A nanobody against the high-potential iron-sulfur protein of Oceanospirillum

The starting design was a 112-residue nanobody that lay against a surface made mostly of loops on the high-potential iron-sulfur protein of Oceanospirillum, using all three CDRs and part of its framework.

Target sequence: MDNNRRRVLLWTCTLPLIPFTSQWVYAAFPILSERSHEARLRSYRSNAYKGVKHPDYRQGQICHGCKLFNRIDFGCPVFPRSSVNPQGWCDRWQAR

Starting design: EVQLVESGGGLVQAGGSLRLSCVASGIITDDNFLAWYRQPPGNERDWVATIGGSRIMYADSVKGRFTVSRDNAKNTLYLQMNSLEPEDTATYYCWDLDRDIWGQGTLVTVSS

A model of the two together, with the target as the first chain:
């Protein structure tokens, strides 16, 4: 149940003795809002079941089936500070 | 081959509670993505909640009132619905996103 946190990559440029890795620290990012600036720039819709009005959209394309989707934390590099709905879509969708 | 069967719907007074079950005929694990949707009378199916990986997400309209859980030993997904309101009246469906299969639905009617 407690695996909803987004992995956080920690970079340090000075101390290599104990490398900081994302597997030691999980951070759960907030759910992406359709109304956010970032979402609108990518034509993000949180629920694609109803269809998406976008020339690049094809039925069945949802974040859950997207190459970029992180199945552990619902993350997506297109929205690096947010988690996305698995049934959503954006114009950067890529088939696995 | 795998089928999903919802149950637990019925008539309930506003403010009441119900627990819905979705039993899969196949194995479900923590890695499976499963969702609850609902279809109010005269409307399209609308998203309720999704569980998968390490996360559970809820629609804003149900946060704090509905809770999703699952029992992998019983291949069952649950939806606990509390503080029910008349607008929660709908047919509730479960969806297995990994297999792309839907259940037949269970009707919940919330009377005022």
């Amino acid at each position: 149940m407690d695996n909803n946190r987004r992995r956080v990559l920690l970079w340090t440029c000075t101390l290599p003795l104990i490398p900081f890795t994302s597997q030691w620290v999980y951070a759960a990012f907030p759910i992406l809002s359709e109304r956010s600036h970032e979402a609108r720039l990518r034509s993000y819709r949180s629920n694609a079941y109803k269809g998406v009005k976008h020339p690049d959209y094809r039925q069945g394309q949802i974040c859950h089936g997207c190459k970029l989707f992180n199945r552990i934390d619902f993350g997506c590099p297109v929205f690096p500070r947010s988690s996305v709905n698995p049934q959503g879509w954006c114009d950067r969708w890529q088939a696995r | 081959e795998v089928q999903l069967v919802e149950s637990g719907g019925g008539l309930v007074q506003a403010g009441g509670s119900l627990r819905l079950s979705c039993v899969a005929s196949g194995i479900i694990t923590d890695d499976n993505f499963l969702a609850w949707y609902r279809q109010p009378p005269g409307n399209e199916r609308d998203w309720v909640a999704t569980i998968g990986g390490s996360r559970i997400m809820y629609a804003d309209s149900v946060k704090g009132r509905f809770t999703v859980s699952r029992d992998n030993a019983k291949n069952t997904l649950y939806l606990q619905m509390n503080s029910l309101e008349p607008e929660d009246t709908a047919t509730y469906y479960c969806w297995d996103l990994d297999r792309d299969i839907w259940g037949q639905g269970t009707l919940v009617t919330v009377s005022s």

All structures and rankings here were predicted, and no affinity was measured. Numbering runs sequentially along each chain rather than following an antibody scheme.

Binder Phe33 sat among target His64, Phe69, Arg71, Phe74 and Pro86, with Leu97 and Asp98 of CDR3 alongside. CDR2 reached the stretch around target Ile72, while the framework met target Asn47, Tyr49 and Lys50. Each variant mutated the working design, meaning the best nanobody so far, and was compared with it.

The first variant changed Asp31 to Asn and Phe33 to Asp. The Asp31 backbone had hydrogen-bonded to target Arg71, at the edge of the patch holding Phe33. The variant ranked far lower and could not be placed reliably. A charge among largely nonpolar rings was the likelier problem, though neither mutation was tested alone.

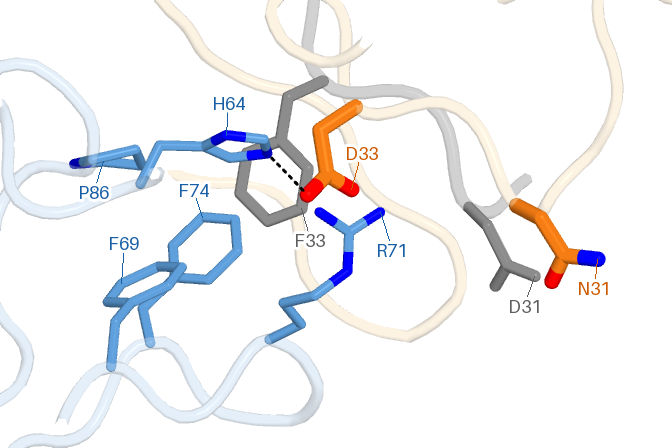
Phe33 to Asp and Asp31 to Asn, with old side chains gray, new ones orange, and target His64, Phe69, Arg71, Phe74 and Pro86 blue. Only one of the repeated predictions is pictured each time, with dashes for its possible hydrogen bonds; a bond that most other predictions lack is treated as absent in the text.

Next came Phe33 to Leu, Ser54 to Lys and Ile56 to Asn. Phe33 had filled its patch, Ser54 had hydrogen-bonded to target Asn3, Asn4 and Ile72, and Ile56 had grazed Asn4. This set also ranked far lower. No dependable binding mode emerged, leaving the cause unresolved.

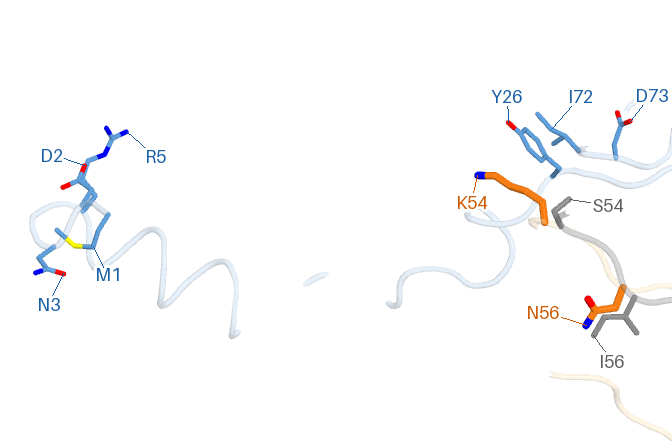
Ser54 to Lys and Ile56 to Asn, with target Asn3, Tyr26, Ile72 and Asp73.

Ser54 to His, made alone, replaced the serine bonded to target Asn3, Asn4 and Ile72. The ranking hardly moved, and serine stayed. Histidine kept only the backbone bond to Ile72, suggesting that the contacts near the target's N-terminus mattered little.

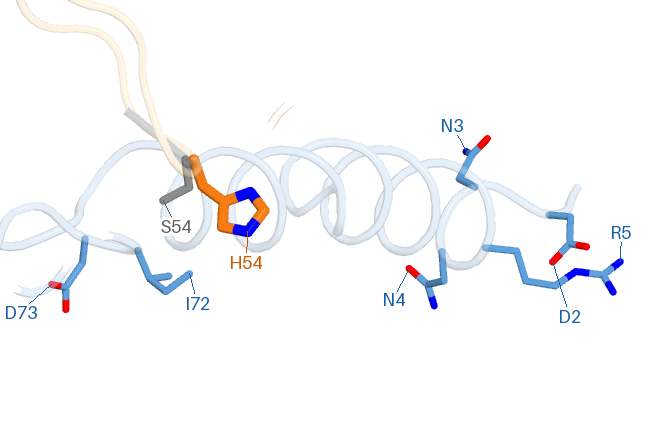
Ser54 to His, with target Asn3, Asn4, Ile72 and Asp73.

Phe33 to Ile was paired with Gly52 to Leu. The glycine had lightly touched target Asn4, Arg71 and Phe74, sharing the last two with Phe33. The pair ranked far lower, with no convincing complex. Either losing the ring or crowding position 52 could have been responsible.

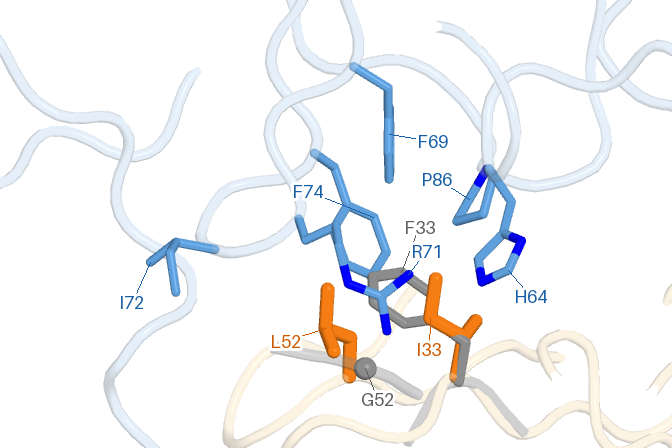
Phe33 to Ile and Gly52 to Leu overlaid on the working design's pose, with target Phe69, Arg71 and Phe74.

Arg55 to Lys altered a residue that had rested against target Asn4, Asp73 and Phe74, with hydrogen bonds to Ser83 and the backbones of Phe29 and Asp73. It ranked about level and was not adopted. Lysine touched only Phe74, and binder Ser54 lost its bonds to target Ile72, so that polar network appeared dispensable.

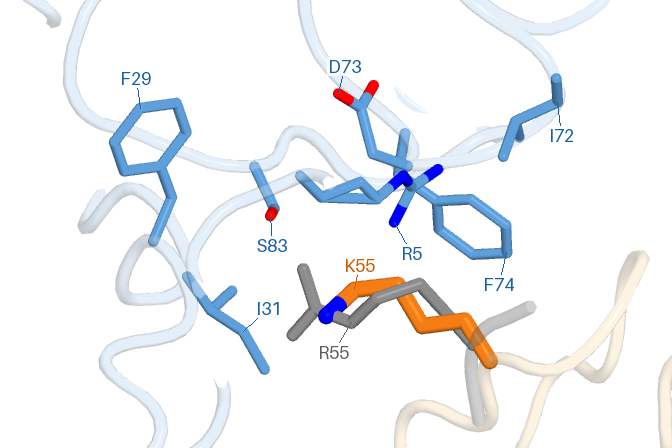
Arg55 to Lys, with target Phe29, Asp73, Phe74 and Ser83.

Another variant combined Thr50 to Ala, Gly52 to Asn and Ser54 to Asp. Thr50 had touched target Pro86 and hydrogen-bonded to Gln87, while the other two lay by target Phe74 and Ile72. It ranked far below the working design and found no reliable placement. Like the earlier Leu52 variant, it added a side chain where space may have been tight.

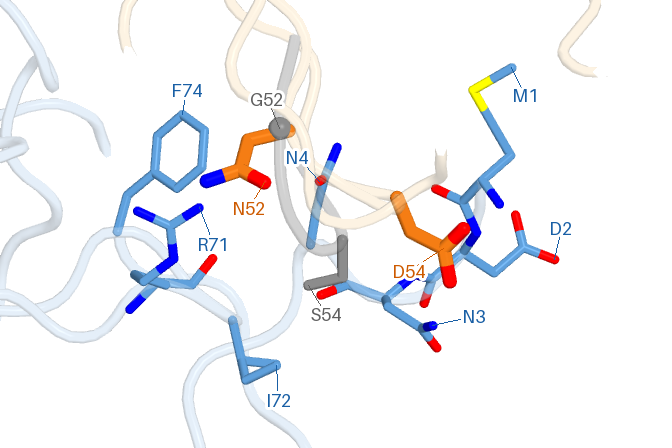
Ser54 to Asp and Gly52 to Asn overlaid on the working design's pose, with target Asn4, Arg71, Ile72 and Phe74.

Thr50 to Met and Gly52 to Asn were then joined by Leu97 to His. Leu97 had leaned on target His64 and, like Thr50, on Pro86. Again the variant ranked far lower, and its position was uncertain. Crowding in CDR2 and the loss of a nonpolar CDR3 contact were both plausible causes.

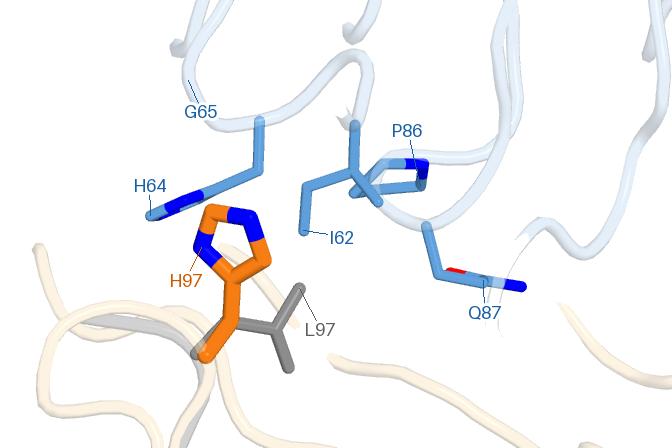
Leu97 to His overlaid on the working design's pose, with target Ile62, His64, Pro86 and Gln87.

Ser54 to Thr and Leu97 to Ser changed the partners of target Ile72 and of His64 and Pro86, respectively. Together they ranked far lower, without a trustworthy complex. Since position 54 had tolerated histidine, losing leucine's hydrophobic bulk seemed the more probable cause.

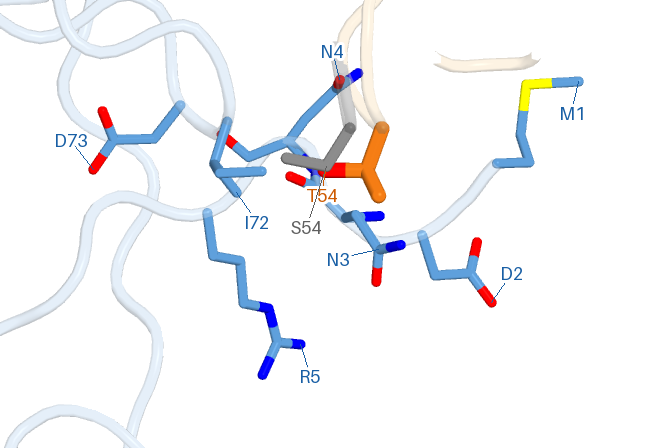
Ser54 to Thr overlaid on the working design's pose, with target Asn3, Asn4 and Ile72.

Phe33 to Ile returned with Ser54 to Met, replacing the ring beside target Phe69 and the hydroxyl bonded to target Asn3, Asn4 and Ile72. This variant ranked higher and became the working design. Ile33 kept all of phenylalanine's partners, while Met54 held the backbone bond to Ile72 and lay against target Val25, Tyr26 and Ile72. Added nonpolar contact may have helped, though the credit could not be divided. Isoleucine's fit also pointed to Leu52 as the earlier problem.

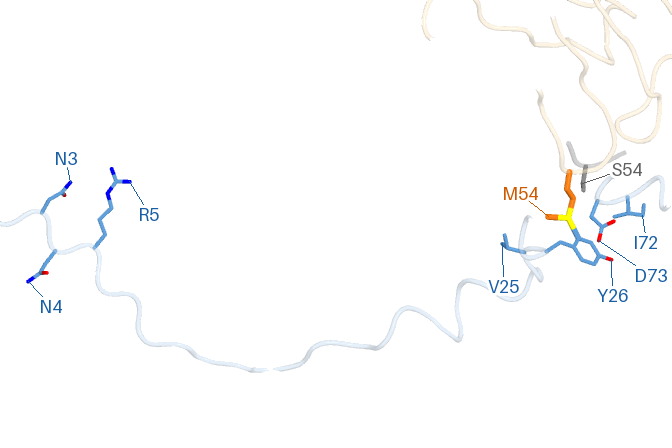
Ser54 to Met, with target Asn4, Val25, Tyr26 and Ile72.

Asp31 to Pro, Arg55 to Ile and Leu97 to Phe followed. Asp31 had bonded to target Arg71, Arg55 had met Ala28, Phe29, Asp73 and Phe74, and Leu97 had covered His64 and Pro86. The result ranked far lower. Pro31 kept the backbone bond, but Ile55 lost target Ala28 and Phe29. Phe97 spread onto target Ile62 and Gln87 as binder Ile33 lost His64 and Pro86, so the larger ring may have displaced its neighbour.

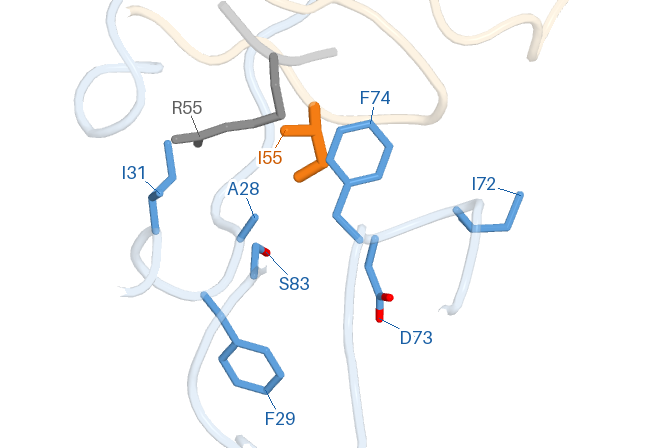
Arg55 to Ile, with target Ala28, Phe29, Asp73 and Phe74.

Ile51 to Val and Gly53 to Phe changed a residue with no steady target contact and one that brushed Arg71 and Ile72. The ranking was essentially unchanged, and neither was kept. Val51 skimmed target Phe74 and Phe53 settled on Ile72, a gain perhaps offset by the loss of binder Met54's backbone bond there.

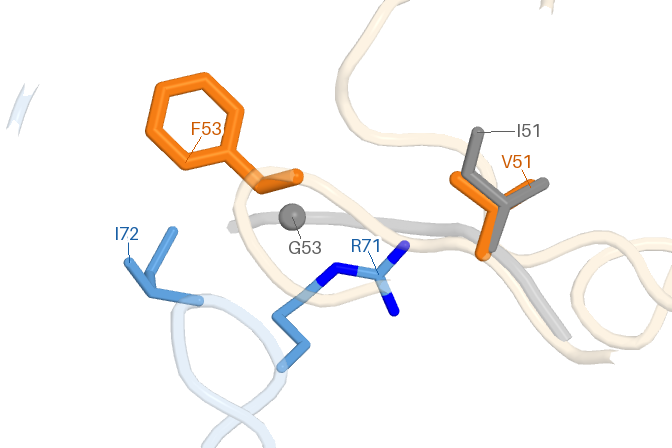
Gly53 to Phe and Ile51 to Val, with target Arg71 and Ile72.

Met57 to Val shortened a side chain spanning target Ile31, Phe74, Ser83, Val84 and Asn85. It ranked higher and was carried forward. Valine touched only target Ile31 and Phe74, and binder Asp46 gained a hydrogen bond to target Asn47. A compact, branched group probably suited that hydrophobic pair better than flexible methionine.

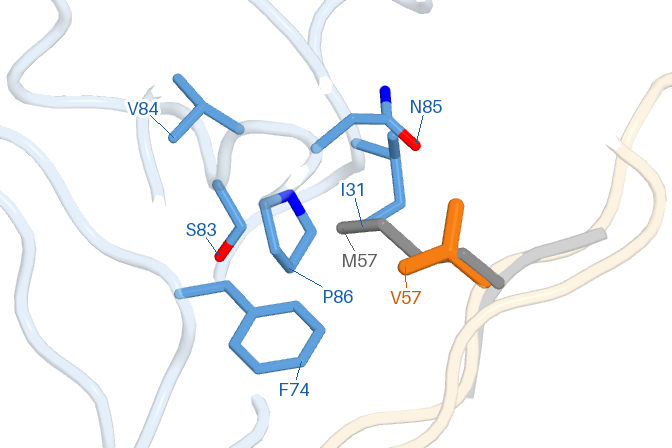
Met57 to Val, with target Ile31, Phe74, Ser83, Val84 and Asn85.

Gly52 to Met was made alone, at a residue then just grazing target Phe74. It ranked far lower and gave no credible binding mode. This isolated position 52, which apparently lacked room for these larger residues or needed glycine's backbone freedom.

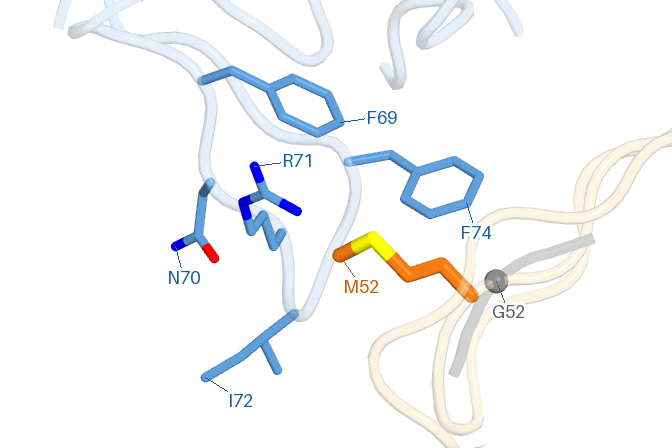
Gly52 to Met, with target Phe69, Arg71, Ile72 and Phe74.

Ile33 to Val came with Met54 to Lys. Ile33 had covered the whole patch around target Phe69, and Met54 had touched Tyr26 and Ile72. The pair ranked lower. Val33 reached only target His64 and Pro86, suggesting an underfilled patch, while Lys54 held Ile72 but lost Tyr26.

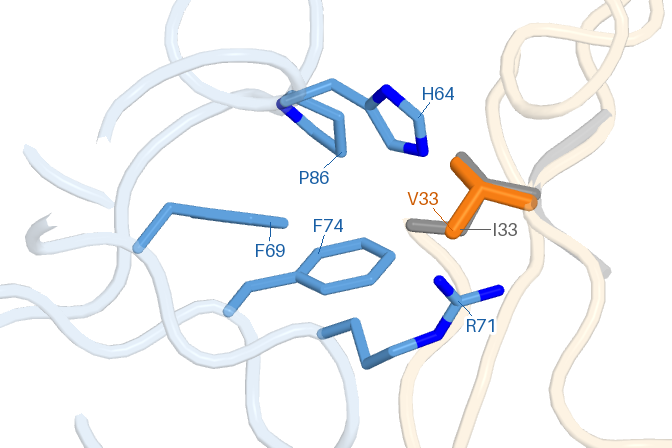
Ile33 to Val, with target His64, Phe69, Arg71, Phe74 and Pro86.

Thr50 to Asn, Met54 to Asn and Val57 to Ile were made together. On the target, Thr50 had met Pro86 and Gln87, Met54 had met Tyr26 and Ile72, and Val57 had met Ile31 and Phe74. The combination ranked higher, and all three entered the working design. Asn50 added target Phe74 while keeping the Gln87 bond, Asn54 touched Ile72 and paired with its backbone, and Ile57 added Asn85. Binder Trp95 also reached target Gln87. A closer overall fit was a likely reason, with no single mutation isolated.

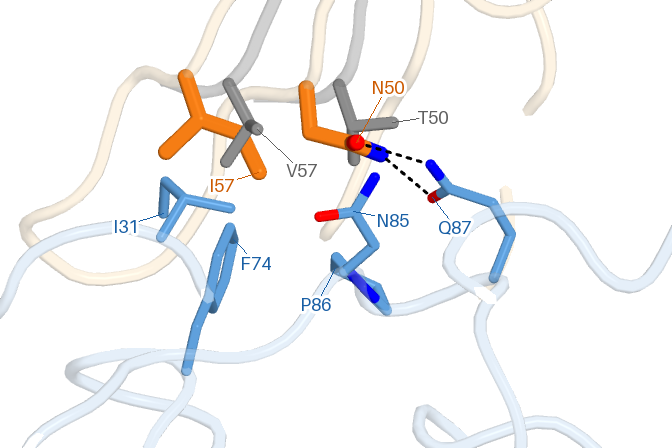
Val57 to Ile and Thr50 to Asn, with target Ile31, Phe74, Asn85, Pro86 and Gln87.

Asp98 to Glu lengthened the side chain that hydrogen-bonded to target His64 and formed a salt bridge with Arg71. This variant ranked far lower. Glutamate retained both interactions and also rested on His64, so the contacts did not explain the drop.

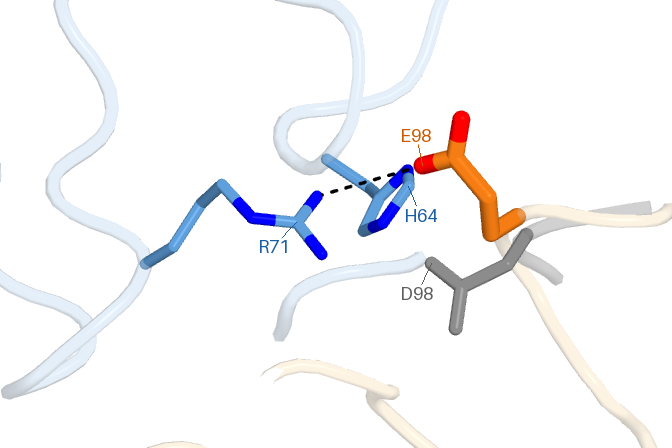
Asp98 to Glu, with target His64 and Arg71.

Ile33 to Val was then combined with Asn54 to Ser. Ile33 still spanned its patch, and Asn54 lay on target Ile72. The variant ranked far below the working design. Val33 lost target Phe69 and Arg71, while Ser54 hydrogen-bonded to Ile72 but no longer pressed against it. Reduced packing was a plausible cause at either position.

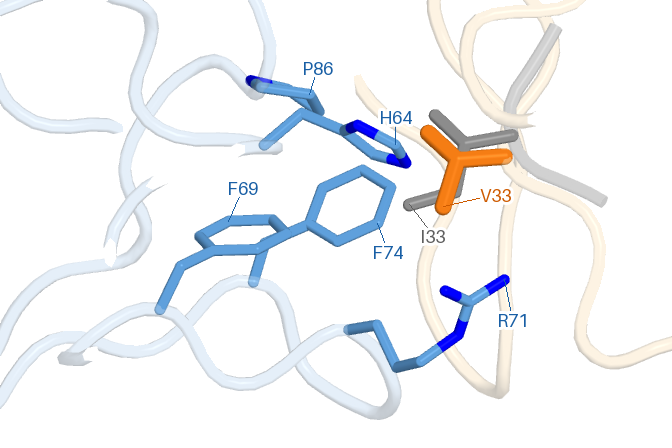
Ile33 to Val among target His64, Phe69, Arg71, Phe74 and Pro86.

The best design overall carried Phe33 to Ile, Thr50 to Asn, Ser54 to Asn and Met57 to Ile. It ranked far higher than the start, and its interface was predicted with confidence.

Final design: EVQLVESGGGLVQAGGSLRLSCVASGIITDDNILAWYRQPPGNERDWVANIGGNRIIYADSVKGRFTVSRDNAKNTLYLQMNSLEPEDTATYYCWDLDRDIWGQGTLVTVSS

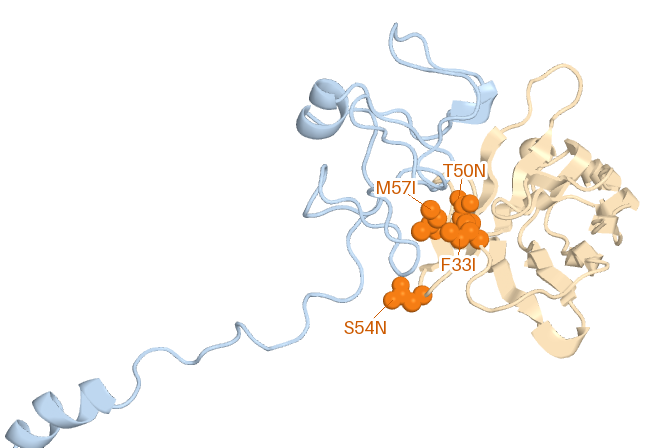
The whole final complex, with the target pale blue, the binder pale orange and the side chains that differ from the start as orange spheres.

The predictions favored a binder that covered target His64, Phe69, Phe74 and Pro86 with medium-sized hydrophobic groups, Ile33 and Leu97, and set a branched valine or isoleucine at position 57 against target Ile31 and Phe74. Around these, the best model paired binder Asp98 with target His64 and Arg71, binder Asn50 with Gln87, and the backbone of binder Asn54 with Ile72. Position 54 accepted several side chains, and position 55 accepted arginine or lysine. The framework contacts with target Asn47, Tyr49 and Lys50 persisted but were never tested by mutation.

The clearest things to avoid, by these predictions, were replacing binder Gly52 and lengthening Asp98 to glutamate. Aspartate or valine at position 33 and serine, histidine or phenylalanine at position 97 were also disfavored, although each appeared only alongside other mutations.